The surface this antibody covered on Dictyostelium discoideum Profilin-3 was almost entirely helical, built from stretches near the two ends of the chain. It offered small alanines and aromatic tyrosines to pack against, asparagines for hydrogen bonding, and several acidic side chains. Nothing was tested at the bench, so every structure and outcome here came from a model's predictions.

The target's sequence was: MTWQAYIDTNLIGSGFISAQILSSADGSSWANSNGFSVSATEAQHILSCFKDSNKASAMGITINNVKNFVLKADDKSIYAKKDAGGVVLVKTNQTILVAVYNSNLQPGAAANACEALGDYLREQGF

The starting Fv was: VH: QITLKESGPTLVKPTQTLTLTCTFSGFSLTRAFMGVSWIRQPPGKALEWLASIYWRDDKHNNPSLKSRLTVTKDTSKNQVVLTMTNMDPVDTATYYCARSWILADAGNAISVWGQGTLVTVSS VL: DIQMTQSPSSLSTSVGDRVTITCRASQGISSYLAWYQQKPGKAPKLLIYAASSLKSGVASRFSGSGSGTDFTFTISSLQPEDVATYFCQQTLSGVGTFGQGTKLEIK

Computed backbone of the complex, before any changes:
């Protein structure tokens, strides 16, 4: 079993258009959907936002140079939106899930799917 | 804490319809990748998977029993109902409801089981 | 339909011994295999999923291995509380099928 399977089955399969799994330790990529990767600067900003959620609210979340406005942020998840789409970020002990959606996936369904995968990974010790 | 409990009749007569209700707590069937499965076990015999229902209302029935089984959910009550028609003495078994996954690595593995209820089919 | 064949059907061994139970799938199932323990009069309990992943809270003496069609469940040092029937289950398809079980007893 590889980290790529979670991307393909549980994130892309739920209707996200792009997804990536990062190390929560250093922001390095463990898996990503085809053609999608956050920059090193974006990954480090995401890491810092999980350490200080006020930074997320103040600065927003930028994914491939597109800024998303933060709706919710705490030490385990950050929801951000741009227009009818957005991004859900979920931090586990060892990972950060990055899941991007557009108008074809409702924000509540996006949060539900990404959070459920995060909860499962935490149960498994990740 | 996740718990599931089976309820319904413990004695049915041949040809009758069995209706069992699974009432669960500690999770919601609106949560992604979650499902409830029904499994039975005749006394002293192997486990047999009957049916599953998942958060998007997709359903899977054991093909050997497909025409006899109906599974439905009421997410507001945290309940899943199994209906099995035309009961026969060979259907005597302990019936379990259980939380199952649908995940890339675990597949449809059963993560938590109810205590089970013995249903005896006898005249 | 994916059939699961489990062996042996029963096993009697001594406390401290290594126990091995095997499960064979009728076709390739990658690593989509789970192992359950069922003590007498009780519901089954998940021990291992994804062929080798130990469920949280399960003792480390339990392990699983294999992929494709051939899978192995191991207890490294049998304890008295491990007396139970053990089942494998293929978890690849929407219809999970179980092995027929292995009854484990202490000599």
């Amino acid at each position: 079993m590889t980290w790529q399977a979670y991307i393909d089955t549980n994130l892309i399969g739920s209707g996200f258009i792009s997804a990536q799994i990062l190390s929560s330790a250093d922001g390095s990529s463990w898996a990503n959907s085809n053609g999608f990767s956050v920059s090193a600067t974006e990954a480090q900003h995401i890491l810092s936002c999980f350490k200080d959620s006020n930074k997320a609210s103040a600065m927003g979340i930028t994914i491939n140079n597109v800024k998303n406005f933060v709706l919710k942020a705490d030490d385990k998840s950050i929801y951000a939106k741009k227009d009818a789409g957005g991004v859900v970020l979920v931090k586990t002990n060892q990972t950060i899930l990055v899941a991007v959606y557009n108008s074809n996936l409702q924000p509540g369904a996006a949060a539900n799917a990404c959070e459920a995968l995060g909860d499962y990974l935490r149960e498994q010790g990740f | 804490q996740i718990t599931l409990k089976e309820s319904g009749p413990t004695l049915v007569k041949p040809t009758q319809t069995l209706t069992l209700t699974c009432t669960f707590s500690g999770f919601s069937l609106t949560r992604a990748f979650m499902g409830v499965s029904w499994i039975r076990q005749p006394p002293g015999k192997a486990l047999e998977w009957l049916a599953s229902i998942y958060w998007r209302d997709d359903k899977h029935n054991n093909p050997s029993l497909k025409s006899r089984l109906t599974v439905t959910k009421d997410t507001s009550k945290n309940q899943v109902v199994l209906t099995m028609t035309n009961m026969d003495p060979v259907d005597t078994a302990t019936y379990y409801c259980a939380r199952s996954w649908i995940l890339a690595d675990a597949g449809n593995a059963i993560s938590v089981w109810g205590q089970g209820t013995l249903v005896t089919v006898s005249s | 339909d994916i059939q699961m064949t489990q062996s042996p059907s029963s096993l009697s061994t001594s406390v401290g011994d290594r126990v091995t139970i095997t499960c064979r799938a009728s076709q390739g199932i990658s690593s989509y295999l789970a192992w359950y323990q069922q003590k007498p009069g009780k519901a089954p309990k998940l021990l291992i999923y994804a062929a080798s992943s130990l469920k949280s809270g399960v003792a480390s003496r339990f392990s699983g291995s294999g992929s494709g069609t051939d899978f192995t469940f191991t207890i490294s040092s049998l304890q008295p509380e491990d007396v139970a029937t053990y089942f494998c289950q293929q978890t690849l398809s929407g219809v999970g099928t179980f092995g027929q079980g292995t009854k484990l007893e202490i000599k």

I'll mark the antibody's heavy and light chains H: and L:, and leave target residues bare. Numbers run sequentially along each chain and follow no antibody scheme.

At the outset, CDR-H1 hydrogen-bonded to N112 through its backbone, while H:R31 formed a salt bridge with D119. CDR-H3 offered its backbone to N10 and gathered H:W101, H:L103 and H:D105 around Y120. The light chain touched M1 and Q124. This design was the current lead, and each step was built on, and compared with, the lead of the moment.

The first step, H:W101Y in CDR-H3, was inferior by the score. Like tryptophan, tyrosine rested against Y120, and it added a hydrogen bond to E123, while H:R31 gained one to N112. Those gains did not explain the decline, though the broader indole may have suited this surface better. Tryptophan stayed.

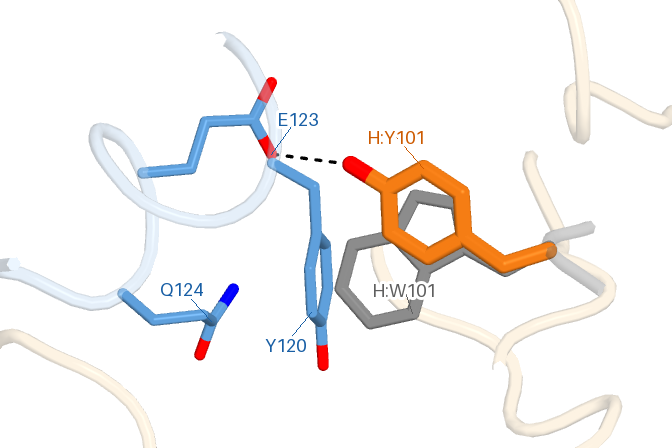
H:W101Y is shown with Y120, E123 and Q124, the old side chain in gray, the new in orange and the target in blue. Each close-up shows one of several predicted models, with close polar atoms joined by dashes; the discussion ignores those that don't recur across predictions.

Next came L:V95L in CDR-L3, which also scored as inferior and was dropped. The valine had no lasting contact with the target, yet with leucine the model could not place the antibody reliably. Any cause was presumably indirect.

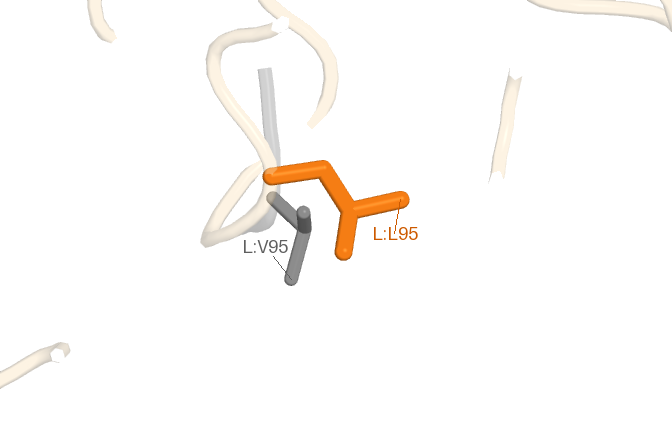
L:V95L is shown, with no target residue near enough to draw.

Combining H:A32V, H:L103F, H:A104F and H:D105W gave a far inferior design. The alanines had lain against the helices, H:A32 at N112 and A113, and H:A104 at A5, Y6 and T9. The leucine had touched Y120, and the aspartate had hydrogen-bonded to Y6 and Y120. With every side chain enlarged, no dependable binding geometry emerged. Crowding was plausible, but no single mutation could be blamed.

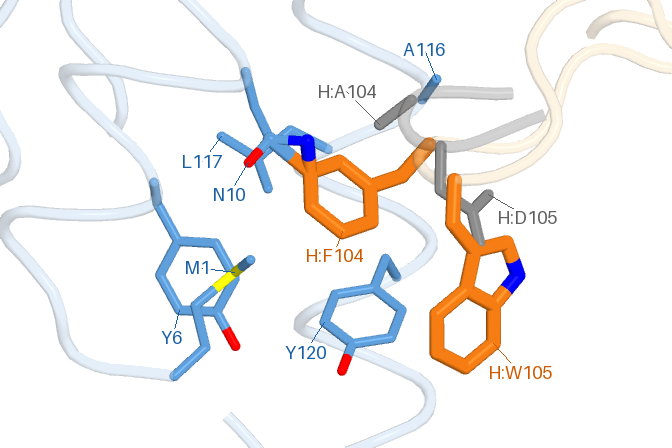
H:A104F and H:D105W appear near Y6, N10 and Y120, with the old binder overlaid on the new pose.

The pair H:R31M and H:L103S was likewise far inferior by the score. Methionine lacked the charge that had paired with D119, and serine lacked the hydrocarbon surface that had met Y120. Either loss could have mattered, but the modelled complex was too uncertain to read. The starting design remained the current lead.

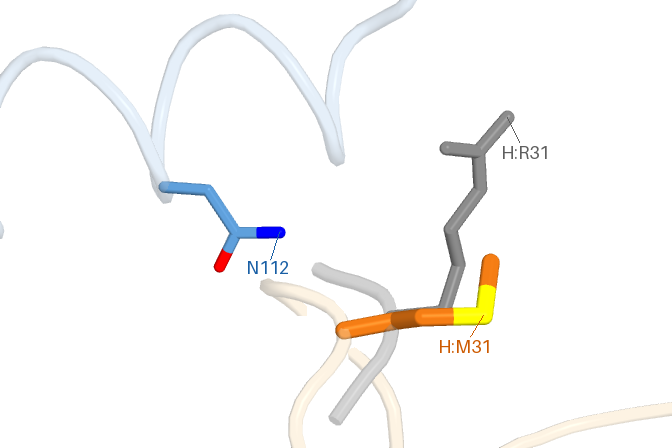
H:R31M appears with N112, the old binder superimposed on the new pose.

Then H:L103M, on its own, proved far superior and became the current lead. Where leucine had met only Y120, methionine reached N10 as well, and nearby H:W101 picked up Q124. The likely reading was that a longer, flexible, unbranched side chain fitted between the two helices while staying hydrophobic.

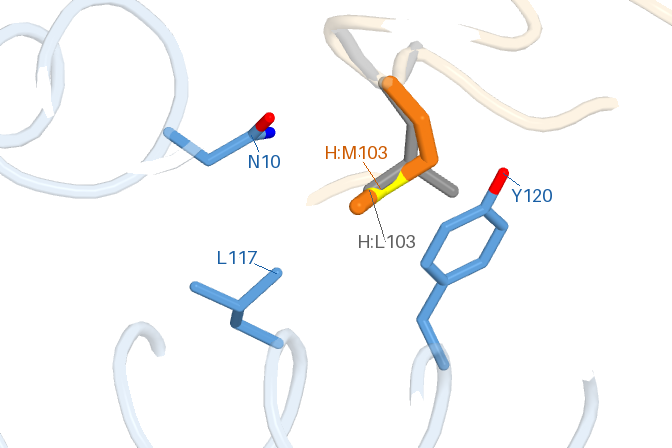
H:L103M is shown with N10, L117 and Y120.

The following step joined H:F33W, H:H60Y, H:I102L and L:G94N, and the score judged it inferior. In CDR-H1, tryptophan kept phenylalanine's contacts with N10, A113 and A116 and added L117. Position H:102 still only grazed N10, and the other two sites stayed off the target. Meanwhile H:M103 lost N10 and H:A104 lost Y6. The larger ring may have nudged CDR-H3, though it was never tried alone. The set was discarded.

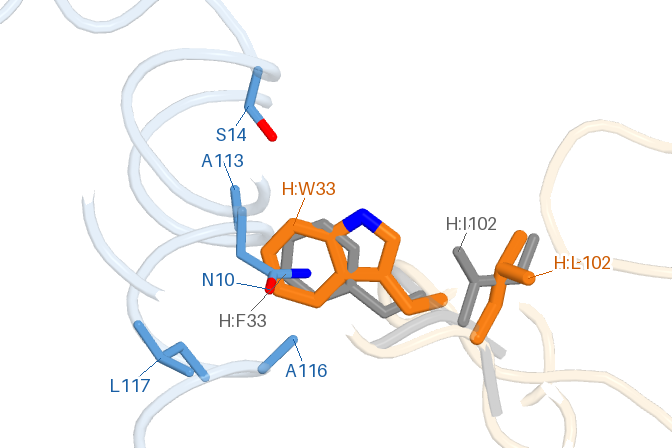
H:F33W and H:I102L are shown with N10, S14, A113, A116 and L117.

H:F33W and L:G94N returned alongside H:Y54D and H:A106P, with a far inferior result. Tryptophan again reached L117, proline settled against Y120, which alanine had only brushed, and neither H:D54 nor L:N94 engaged the target. H:W101 traded Q124 for E123, and the light chain gained contacts at M1 and Q124. However, H:A32 stopped packing against N112 and H:M103 again lost N10, so the new contacts apparently did not make up for the old.

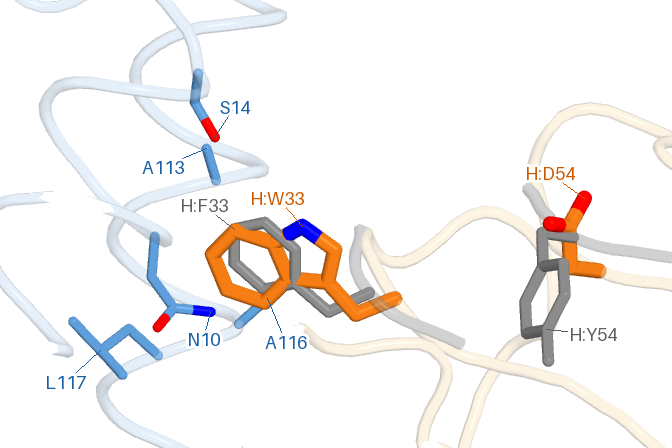
H:F33W and H:Y54D appear with N10, S14, A113, A116 and L117.

With H:T30S, H:A32P, H:F33W and H:D105G together, the design scored as far inferior, and the current lead held. H:T30 and H:A32 had both made backbone hydrogen bonds to N112, and proline, rigid and without an amide hydrogen, might have disturbed that arrangement. Glycine removed the carboxylate that had faced Y6 and Y120. These remained guesses, since the model found no trustworthy placement.

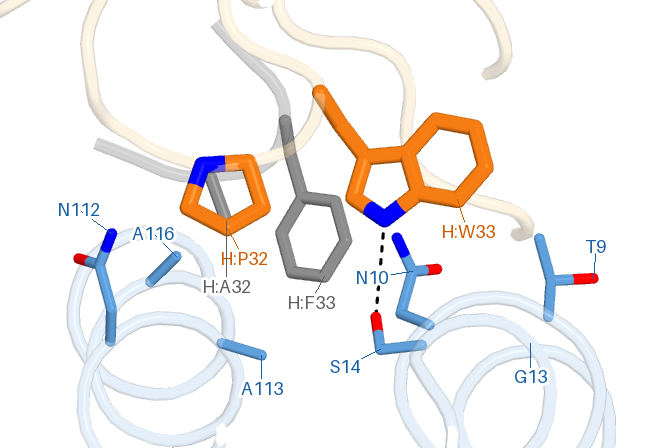
H:F33W and H:A32P are shown with target residues including N10, N112, A113 and A116.

Another group, H:I102L, L:S30G, L:T91A and L:G94S, was slightly superior by the score, and all four were carried forward. Isoleucine had only skimmed N10, whereas the leucine's backbone hydrogen-bonded to it. H:W101 left Q124 and lay against A116, D119 and E123. None of the light-chain sites touched the target steadily, before or after. A subtle resettling of CDR-H3 seemed likely, but the credit belonged to the group.

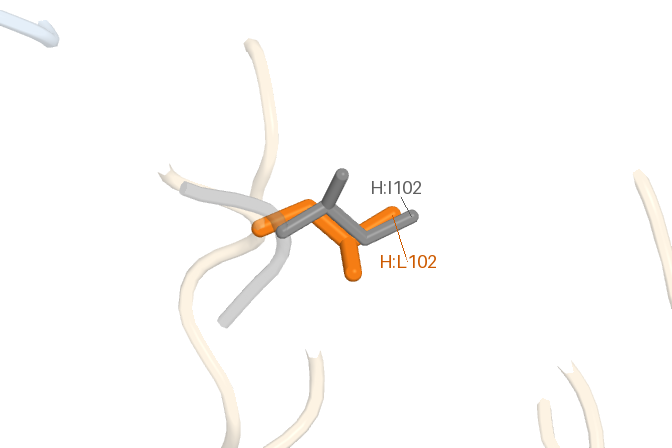
H:I102L is shown, with no target residue in drawing range.

L:V95I left the score essentially level and was not kept. Neither valine nor the slightly larger isoleucine engaged the target, although H:M103 lost its contact with N10.

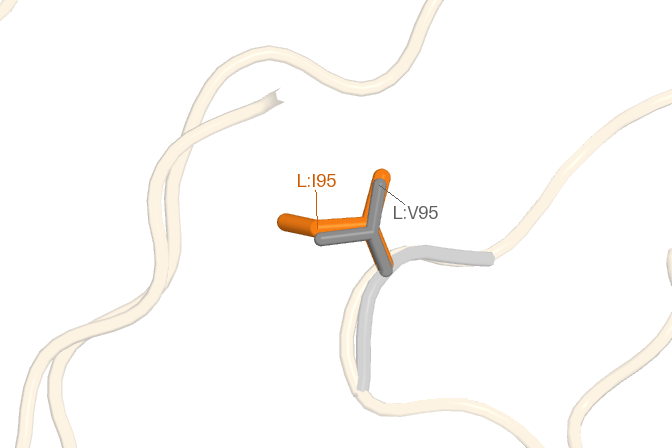
L:V95I appears without any nearby target residue.

In CDR-H2, H:Y54D came out about even with the current lead, which stayed in place. Neither the ring nor the carboxylate held on to the target. Elsewhere H:W101 exchanged A116 and D119 for Q124, and H:A32 lost A113, at no evident cost.

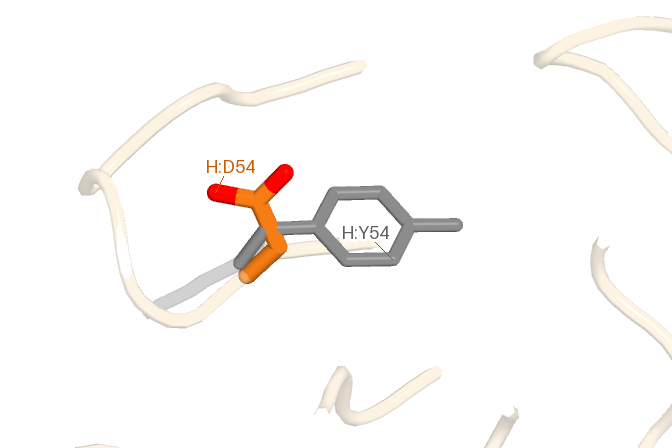
H:Y54D is shown, with no target residue close enough to include.

Pairing H:G35Q in CDR-H1 with L:V95I produced a superior design and a new current lead. Neither site made steady target contact, but H:W101 gained a hydrogen bond to E123, while H:A104 lost Y6. Because L:V95I alone had been neutral on the same background, the glutamine was implicated, by itself or with the isoleucine. It may have supported the loops from within the antibody.

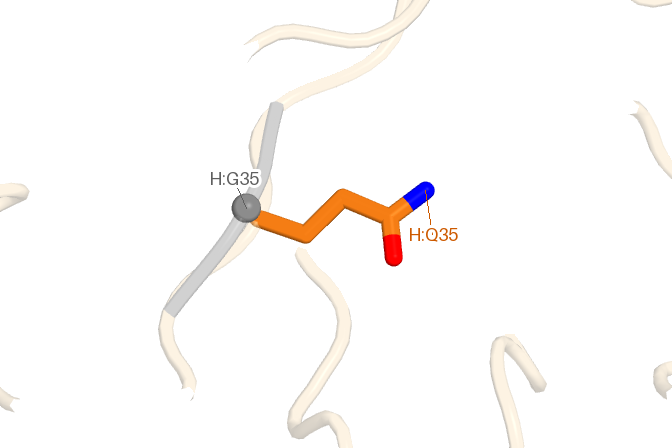
H:G35Q appears with no target residue nearby.

On this background H:Y54D was tried again, scored as superior, and joined the current lead. The position still made no steady contact, and none changed elsewhere, so the interface offered no explanation. The same mutation had been neutral earlier, which suggested that its value depended on the surrounding sequence.

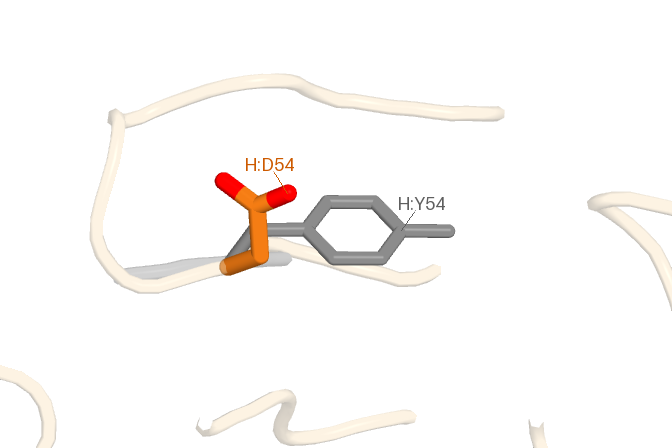
H:Y54D appears with no target residue in drawing range.

Back in CDR-H3, H:A104M was far inferior by the score. Alanine had nestled against A5 and T9 with its backbone bonded to N10. Methionine touched M1 and T9, but both its own backbone bond to N10 and that of H:L102 disappeared. H:A32 also lost A113, while H:R31 gained E115. The longer side chain probably pushed the loop off its seat, and alanine was retained.

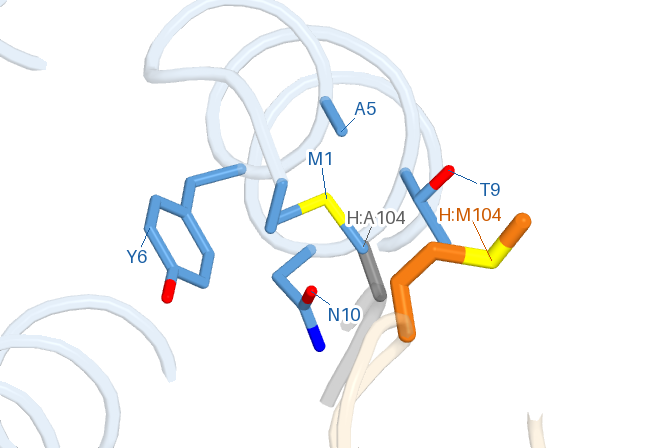
H:A104M is shown with M1, A5, Y6, T9 and N10.

H:I110V, also in CDR-H3, made no real difference to the score. It trimmed one carbon from a side chain that had no steady target contact in either form, and it was not adopted.

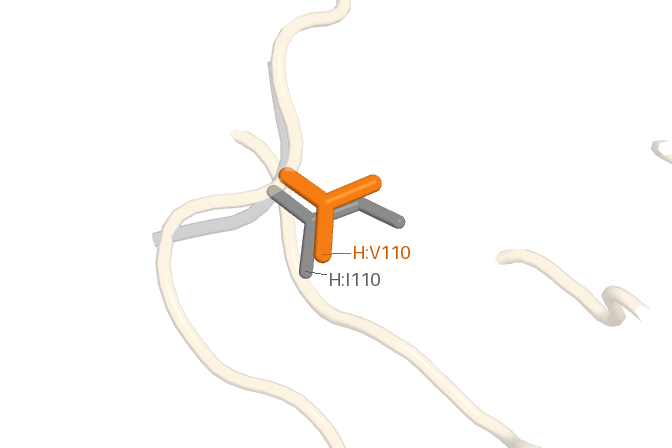
H:I110V is shown, with no target residue near enough to draw.

The best design overall therefore carried H:G35Q, H:Y54D, H:I102L, H:L103M, L:S30G, L:T91A, L:G94S and L:V95I. It was far superior to the start by the score, and its interface was predicted with confidence.

Its sequence was: VH: QITLKESGPTLVKPTQTLTLTCTFSGFSLTRAFMQVSWIRQPPGKALEWLASIDWRDDKHNNPSLKSRLTVTKDTSKNQVVLTMTNMDPVDTATYYCARSWLMADAGNAISVWGQGTLVTVSS VL: DIQMTQSPSSLSTSVGDRVTITCRASQGIGSYLAWYQQKPGKAPKLLIYAASSLKSGVASRFSGSGSGTDFTFTISSLQPEDVATYFCQQALSSIGTFGQGTKLEIK

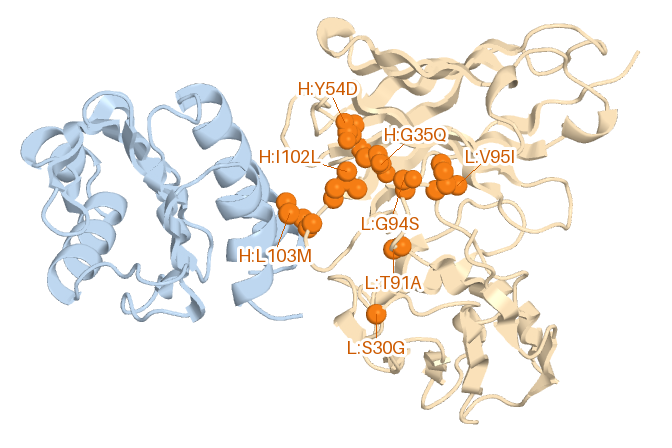
The whole final complex shows the target in pale blue, the binder in pale orange and the side chains changed from the start as orange spheres.

So what did this target want? The predictions favored close backbone approaches to its asparagines, with H:T30 and H:A32 at N112, and H:L102 and a small H:A104 at N10. Around Y120 they favored a broad tryptophan at H:101 and, most clearly, a flexible methionine at H:103, which also reached N10 and L117. The best model kept H:F33 against A113 and A116, H:D105 bonded to Y6 and Y120, and L:Y49 bonded to Q124, while H:R31 and H:R99 answered the negative charges of D119 and E123.

The predictions argued against bulk at H:104 and, less certainly because those mutations came in groups, against enlarging H:A32 or H:F33 or removing the charges of H:R31 and H:D105. Positions away from the target could help or hurt predicted binding, and were worth revisiting once the rest of the antibody had changed.